Nanobody design against a gastropod lipocalin-family protein

The target is a lipocalin/cytosolic fatty-acid binding domain-containing protein from Gastropoda.

Target sequence: MAQFCGKWELVSCDENFDKYMEAVGVSPEMRKLAQTALTAGSKLVLNISVDGNKWSIGLLTKEGEKTDVFIEGEPVEVTTLDGRKVKTTYTLEGDSLVELQQGDGFESRNVRTVNGDTMTMVLTTKSVTCTRIYKKIS

Starting nanobody (the binder), numbered sequentially along the chain: QLQLVESGGGLVQAGGSLRLSCTASGSTAIMGWFRQGPGKEREFVAVIFKILSPTYYVDSVKGRFTISRDNAKNTLYLQMNSLKSEDTAVYYCAAVREGGYGFDYWGKGTRVTVSS

Here is the predicted structure of the unmutated complex.
């Protein structure tokens, strides 16, 4: 649990991100926006903390921080930064933090694994898999 | 259904400025500007999110265009400075509804012509 805590900056996203988003049902225009926003220099930062059984995952921007709170195994409805309403459930499976995200007509399994100062996030929907790499910055 | 009405287009000399406006009939999660130039596909120009108001721009307009929104008026603005002939296009206001997955709402567009 403690290995996930800290501030994490996105440093790479593999070539399947567009196909992953398409499988989720994201429109062509939104997919182009996401590729512009998530390319080199995006400076996307996640702030993960744990207090007892409460997990906090914050998305840090220059304009502020959007934080979602969850308890392992308990589904919660969250509103993404882009305004989508999704039901998400986090569980620990071995050394991995597994998110099941359920939206309108899609389901995604998002798996976070930490090795040292590297967090690997594998997004899977249907048969499409996208890998994103984060580096710990504090 | 959500309605979007653009205004502010026109003819302007290269190096000049224009300000586009778009009024939405209701609240949106994201608003943005797209454009379609002669013989080209529609392309992303700029967007602004409601939550925390982060903004994103296509590289060709960074430093020249500024997107903003007035949530009390449901109005989106695009300040276009240092206009170039390649900025000539029909500019469309577009929106993602609350809870939406994409830009499903579009205005009819406003034409911008940049003359040399």
């Amino acid at each position: 649990m403690a290995q996930f805590c800290g501030k994490w900056e996105l440093v790479s996203c593999d070539e399947n991100f567009d196909k992953y988003m398409e499988a989720v049902g994201v429109s062509p225009e939104m997919r182009k926006l996401a590729q512009t926003a998530l390319t080199a220099g995006s400076k996307l930062v996640l702030n993960i903390s744990v207090d007892g059984n409460k997990w906090s995952i914050g998305l840090l921007t220059k304009e502020g921080e959007k934080t979602d709170v969850f308890i392992e195994g308990e589904p919660v409805e969250v509103t993404t930064l882009d305004g989508r309403k999704v039901k998400t459930t986090y569980t620990l499976e071995g050394d991995s933090l597994v998110e099941l995200q359920q939206g309108d007509g899609f389901e995604s399994r998002n798996v976070r694994t930490v090795n040292g100062d590297t967090m690997t996030m594998v997004l899977t929907t249907k048969s499409v898999t996208c890998t994103r790499i984060y580096k710990k910055i504090s | 259904q959500l309605q979007l009405v653009e205004s502010g287009g026109g003819l302007v000399q290269a190096g000049g400025s224009l300000r586009l406006s778009c009024t939405a009939s209701g609240s949106t999660a994201i608003m943005g500007w797209f454009r379609q130039g002669p013989g080209k596909e529609r392309e992303f120009v700029a967007v602004i999110f409601k939550i925390l108001s982060p903004t994103y721009y296509v590289d060709s307009v960074k430093g020249r265009f500024t997107i903003s929104r007035d949530n009390a008026k449901n109005t989106l603005y695009l300040q276009m400075n240092s206009l170039k002939s390649e900025d000539t296009a029909v500019y469309y206001c577009a929106a993602v509804r609350e809870g939406g997955y994409g830009f499903d709402y579009w205005g009819k567009g406003t034409r911008v012509t940049v003359s040399s």

All structures and outcomes here are computed rather than measured, so read every effect on binding as a prediction.

Problem. What happens when the binder takes two swaps, L to K at position 52 and Y to F at position 56?

Solution. Predicted binding is greatly reduced, and the starting sequence remains the working design. Binder L52 lies against target strand residues G64, E65 and K66, while binder Y56 rests on target helix residues L33 and A37. The new design cannot be placed reliably. A lysine beside target K66 may be repelled, but the lost tyrosine hydroxyl could also matter.

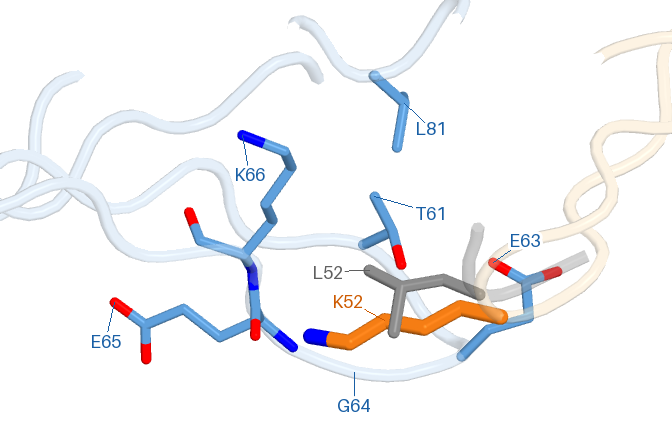
L to K at position 52, overlaid on the earlier pose near target G64, E65 and K66, with the old side chain gray, the new one orange and target residues blue. Here and below, any dashes link polar atoms that lie close in one sampled model; the description keeps to bonds found in a majority of the models.

Problem. How does the binder fare with L to R at position 52 and P to R at position 54?

Solution. The pair is predicted to be highly damaging and is dropped. Binder L52 covers the target strand, and binder P54 only grazes target E63 and L81. With the arginines, no dependable pose emerges. Although target E63 and E65 offer negative charge, this patch may be better served by nonpolar packing. Losing proline could also loosen the binder's loop.

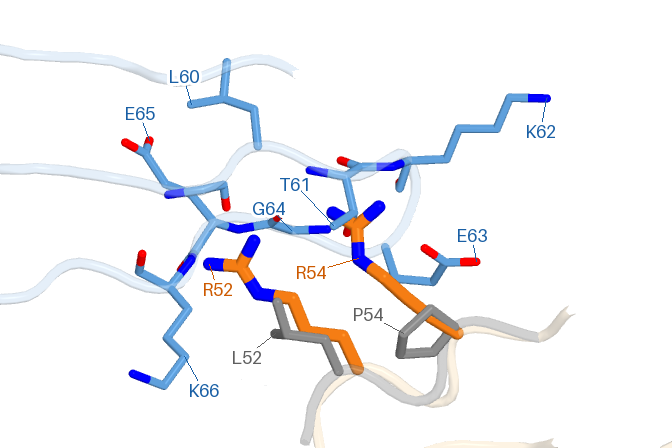
L to R at position 52 and P to R at position 54, overlaid on the earlier pose near target E63, E65 and K66.

Problem. What follows from G to L at position 99 with F to N at position 103?

Solution. Predicted binding is sharply reduced, so neither swap stays. Binder G99 makes a backbone-to-backbone hydrogen bond with target G83, and binder F103 leans on target E29 and M30. The altered binder's placement is uncertain. Leucine may crowd the close backbone approach, and small, polar asparagine may be a poor substitute for a ring against methionine.

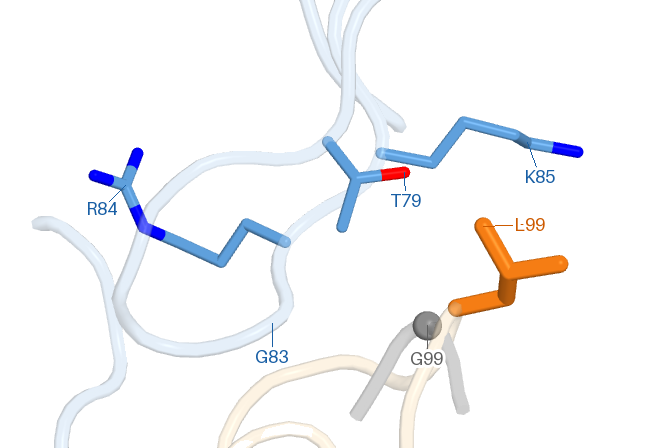
G to L at position 99, with target T79, G83 and R84.

Problem. What is the effect of V to K at position 96 and D to E at position 104?

Solution. The pair is predicted to be beneficial, and this becomes the working design. Binder V96 hardly reaches target M30 and D82, whereas K96 lies against D82, forms a salt bridge with it and hydrogen-bonds to its backbone. Elsewhere, binder Y101 gains contact with target V24 and G25, while binder F49 and Y56 lose target L33. Neither residue at binder position 104 keeps a steady target contact. A long, positive side chain reaching an acidic loop residue is the likelier explanation, though the swaps are not tested separately.

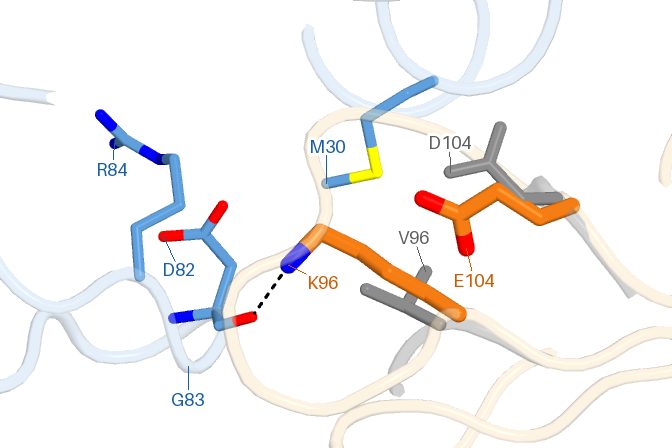
V to K at position 96 and D to E at position 104, with target M30, D82 and G83.

Problem. How does the design respond to V to W at position 47 and F to R at position 49?

Solution. These swaps are predicted to be strongly deleterious and are discarded. Binder V47 touches target L33, and binder F49 sits against target L81 and D82. The new design has no trustworthy pose. Tryptophan may be too bulky for valine's space, and arginine would put a charge where a ring covers a leucine.

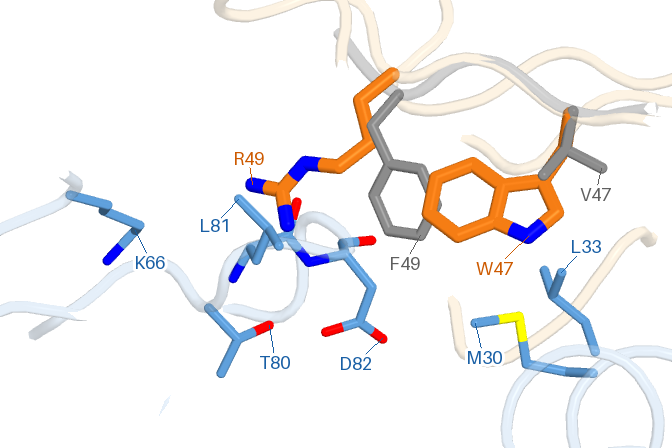
V to W at position 47 and F to R at position 49, overlaid on the earlier pose near target L33, L81 and D82.

Problem. What comes of L to N at position 52 with T to R at position 55?

Solution. Predicted binding is much reduced, and the working design stands. Binder L52 lies along target G64 to K66, while binder T55 merely brushes target E63. The new contacts cannot be assigned. Lysine, arginine and asparagine at position 52 all accompany large losses, which suggests a need for a hydrophobic side chain, although each comes with a second swap.

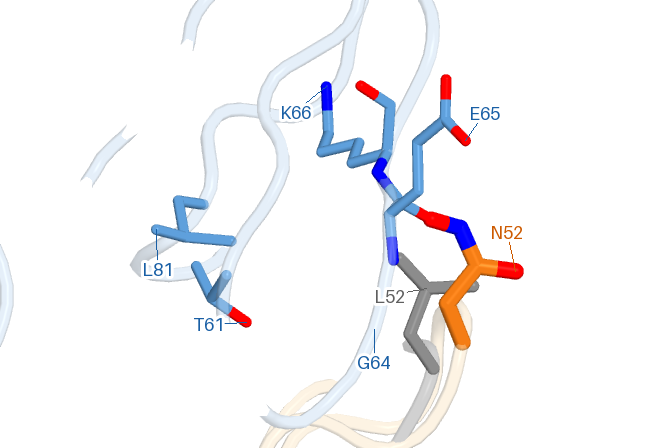
L to N at position 52, with target G64, E65, K66 and L81.

Problem. What do V to F at position 47 and Y to W at position 101 do?

Solution. They are predicted to be damaging and are not kept. Binder F47 touches target L33 just as valine does. Binder W101 retains most of tyrosine's contacts, including a backbone hydrogen bond with target S27, and adds target V26. However, it loses both the packing against target D104 and the hydrogen bond to that residue's backbone. This loss, or the extra bulk at either site, may account for the result.

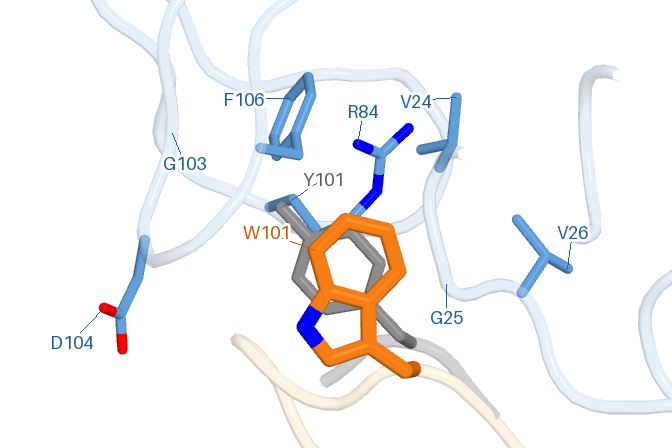
Y to W at position 101, with target V26, R84, D104 and F106.

Problem. What happens with E to Y at position 98 and Y to L at position 101?

Solution. Predicted binding is improved, and both swaps join the working design. Binder E98 scarcely meets target G83, but Y98 settles against target T79 and G83, plausibly because a flat ring covers this surface well. Binder L101 gives up target V24 and D104 while keeping G25, R84, F106 and the backbone bond with S27, so the hydrogen bond to target D104 appears dispensable. Binder L52 also gains target L81, binder Y56 regains target L33, and binder K96 shifts its packing from target D82 to M30. Neither swap can be credited alone.

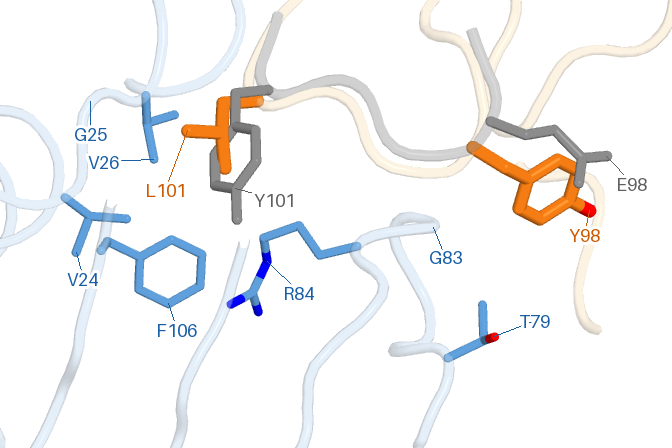
E to Y at position 98 and Y to L at position 101, with target T79, G83, R84 and F106.

Problem. How does the binder fare with L to R at position 101 and G to A at position 102?

Solution. The pair is predicted to be severely deleterious and is set aside. Binder R101 keeps target G25, R84 and S27 and bonds to the backbone of target D104, but loses leucine's contact with target F106. Binder A102, like glycine, only skims target S27 and M30. Trading hydrophobic contact for a positive charge beside target R84 may be costly, as may stiffening the loop with alanine.

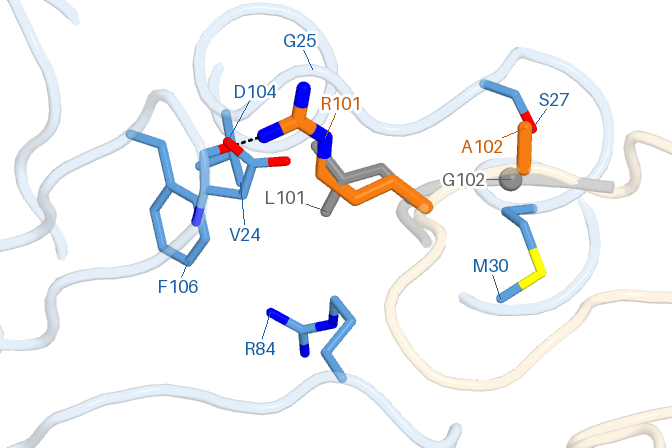
L to R at position 101 and G to A at position 102, with target S27, R84, D104 and F106.

Problem. What results from G to R at position 100 with L to R at position 101?

Solution. Predicted binding is greatly reduced, leaving the working design as it is. Binder G100 lightly touches target R84, and binder L101 presses against that same residue. No reliable arrangement is found with the two arginines, possibly because both would bring positive charge toward a target arginine.

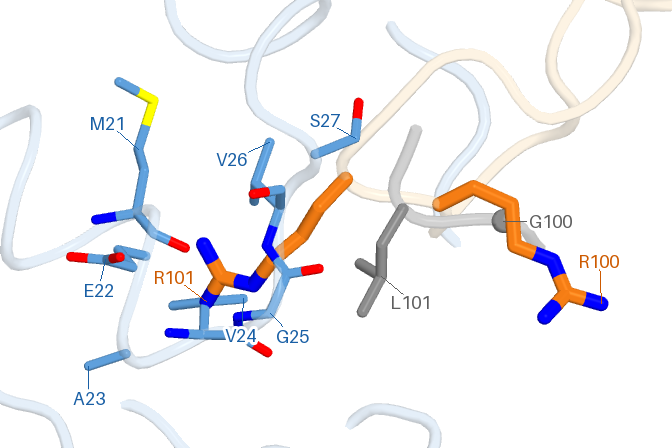
G to R at position 100 and L to R at position 101, overlaid on the earlier pose near target V24, G25 and S27.

Problem. What is the effect of R to E at position 97 and G to A at position 102?

Solution. This is predicted to be very damaging, and neither swap is retained. Binder R97 has only marginal contact with target G83, as does binder G102 with target S27 and M30. These contacts do not explain why the design loses its defined pose. An effect on the binder's own loop shape is one possibility.

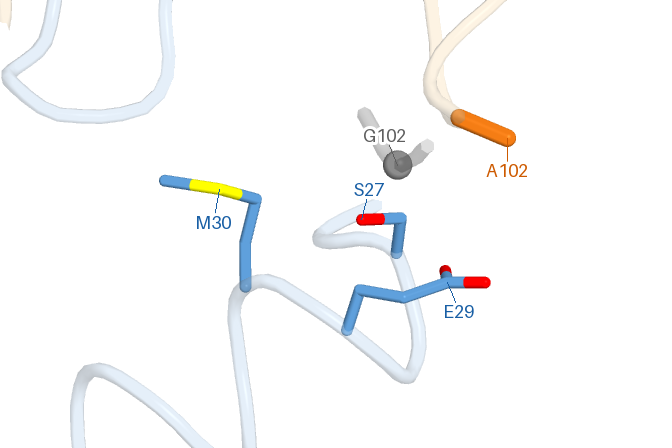
G to A at position 102, with target S27, E29 and M30.

Problem. What follows from P to L at position 54 and Y to E at position 98?

Solution. Predicted binding is heavily reduced, so both swaps are dropped. Binder L54 gains packing against target T61 and L81, but binder E98 loses target T79 and hardly reaches G83. The salt bridge from binder R42 to target E29 disappears, as do the contacts of binder L52 with target L81 and binder L101 with target F106. The local gain seems outweighed by losses across the interface.

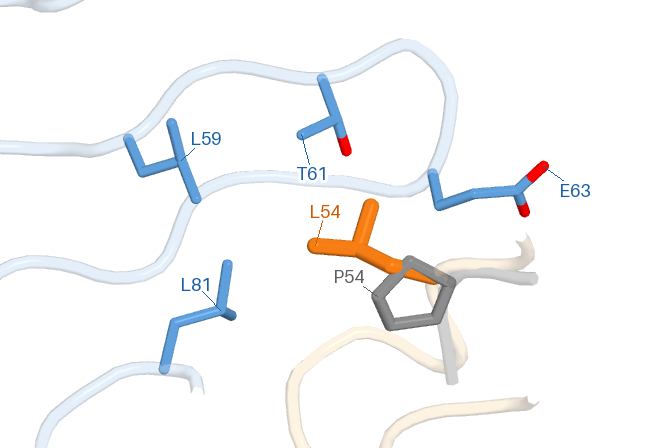
P to L at position 54, with target T61, E63 and L81.

Problem. What if Y to E at position 98 comes with G to R at position 100?

Solution. The combination is predicted to be strongly deleterious and is not adopted. Binder E98 again gives up the ring's packing, and binder R100 only grazes target R84. Binder L52, L101 and F103 lose target L81, F106 and L33, respectively. Two large losses sharing the return to glutamate suggest that Y98 is valuable, without isolating its effect.

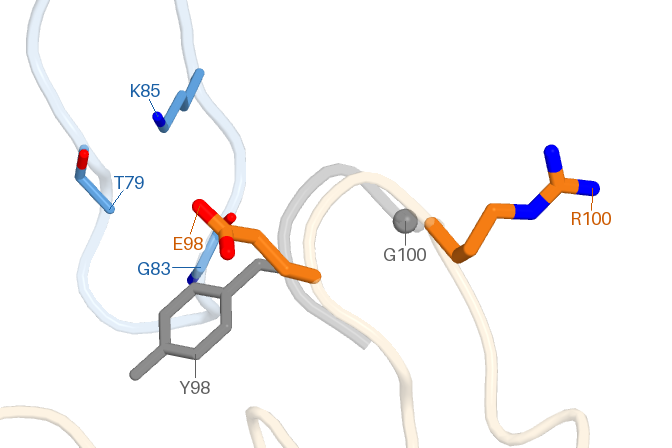
Y to E at position 98 and G to R at position 100, with target T79, G83 and K85.

Problem. How does the design respond to V to I at position 47 and F to Y at position 103?

Solution. Predicted binding is sharply reduced, and the working design stays. Binder V47 and F103 both touch target L33, with F103 also against target M30. The swaps add just a methylene and a hydroxyl, yet the binder can no longer be positioned with confidence. The fit against this helix may leave little spare room.

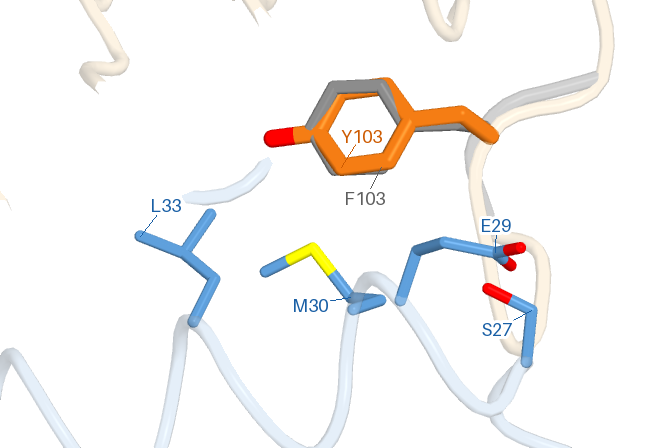
F to Y at position 103, overlaid on the earlier pose near target E29, M30 and L33.

Problem. What comes of I to V at position 51 with L to Y at position 101?

Solution. The pair is predicted to be highly damaging and is discarded. Binder I51 contacts target K66 and L81, and binder L101 contacts target G25, R84 and F106. The new pose is unresolved. Since earlier working designs accommodate Y101, the shorter side chain at 51 is a suspect, although Y101 may behave differently alongside binder Y98.

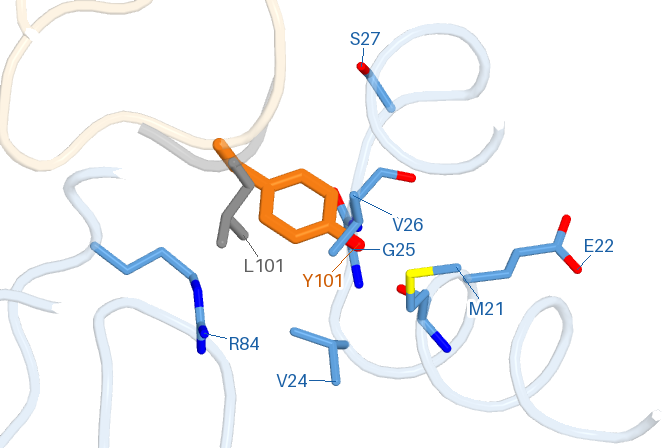
L to Y at position 101, overlaid on the earlier pose near target V24, G25 and R84.

Problem. What do Y to V at position 98 and F to T at position 103 do?

Solution. Predicted binding is much reduced, so both rings remain. Binder Y98 covers target T79 and G83, and binder F103 covers target M30 and L33. No convincing complex is modeled after the swaps, perhaps because short, branched side chains cannot reach those surfaces.

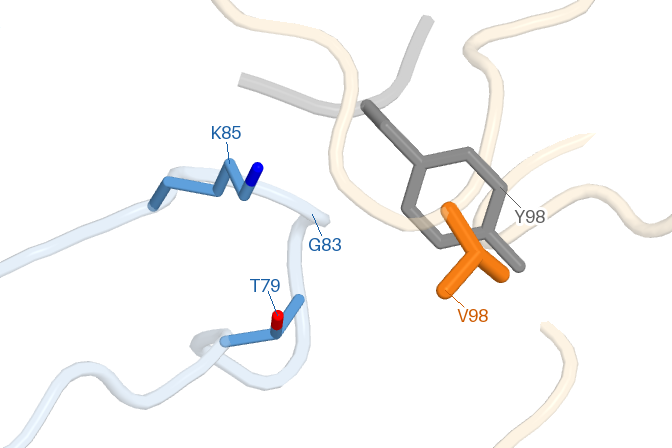
Y to V at position 98, with target T79, G83 and K85.

Problem. What happens with G to Y at position 99 and L to S at position 101?

Solution. The swaps are predicted to be severely damaging and are left out. Binder G99 bonds to the backbone of target G83, and binder L101 supplies nonpolar contact with target F106. Their replacements give no dependable pose. Like leucine before it, tyrosine at 99 may obstruct the backbone approach, while serine offers little packing surface.

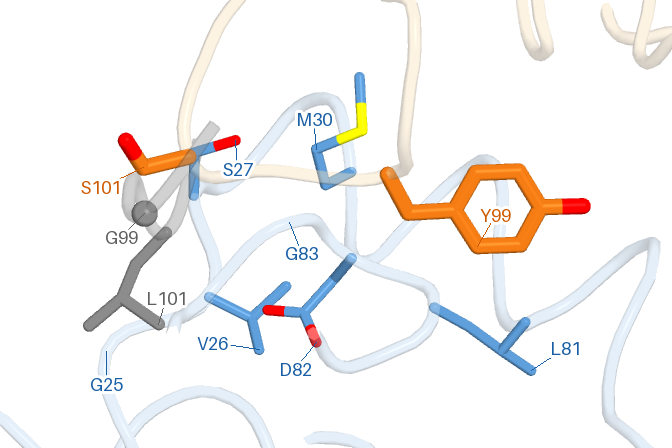
G to Y at position 99 and L to S at position 101, with target G25, S27 and G83.

Problem. What results from G to K at position 102 and F to Y at position 103?

Solution. Predicted binding is greatly reduced, and neither swap is carried forward. Binder G102 sits near target S27 and M30, beside binder F103 on target M30 and L33. The new placement is uncertain. Lysine may not fit where glycine does, and a hydroxyl may be unwelcome on this nonpolar patch, consistent with the other Y103 design.

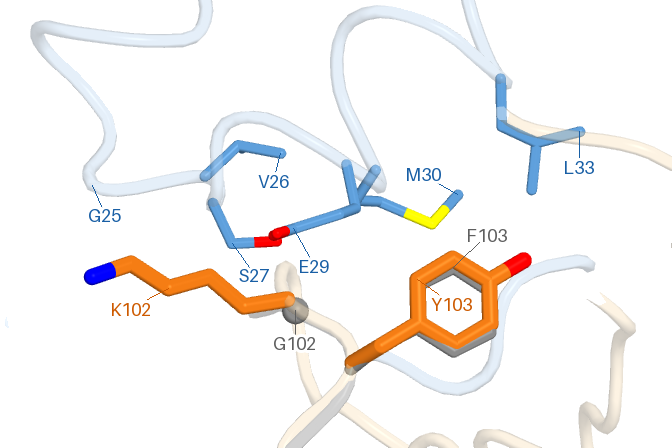
G to K at position 102 and F to Y at position 103, overlaid on the earlier pose near target S27, M30 and L33.

The best design overall carries V to K at position 96, E to Y at position 98, Y to L at position 101 and D to E at position 104. Its predicted binding is greatly improved over the start, and its interface is modeled with moderate confidence.

Final sequence: QLQLVESGGGLVQAGGSLRLSCTASGSTAIMGWFRQGPGKEREFVAVIFKILSPTYYVDSVKGRFTISRDNAKNTLYLQMNSLKSEDTAVYYCAAKRYGGLGFEYWGKGTRVTVSS

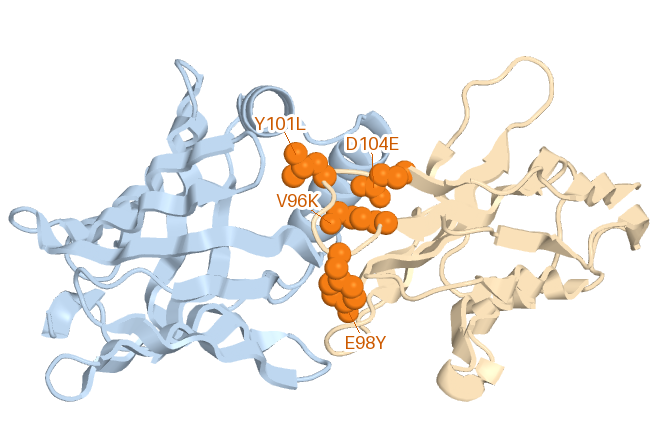
The whole final complex, with the target pale blue, the binder pale orange and side chains that differ from the start as orange spheres.

The predictions favor a binder that engages the target from T79 to R84, using lysine at 96 to pair with target D82, an aromatic ring at 98 over target T79 and G83, and glycine at 99 for a backbone hydrogen bond. At binder position 101 they favor leucine against target R84 and F106. They also favor keeping the binder's hydrophobic surface: V47, Y56 and F103 on the target helix around L33, and F49, I51 and L52 around target L81 and the strand bearing K66. Binder R42 pairs with target E29 in the final model, though it is never swapped.

Because the swaps come in pairs, advice on any single position is an inference. With that limit, the predictions argue against polar or charged residues at binder positions 49 and 52, positive charge beside target R84, extra bulk at 47, a smaller or more polar residue at 103, and replacing the glycines at 99, 100 and 102.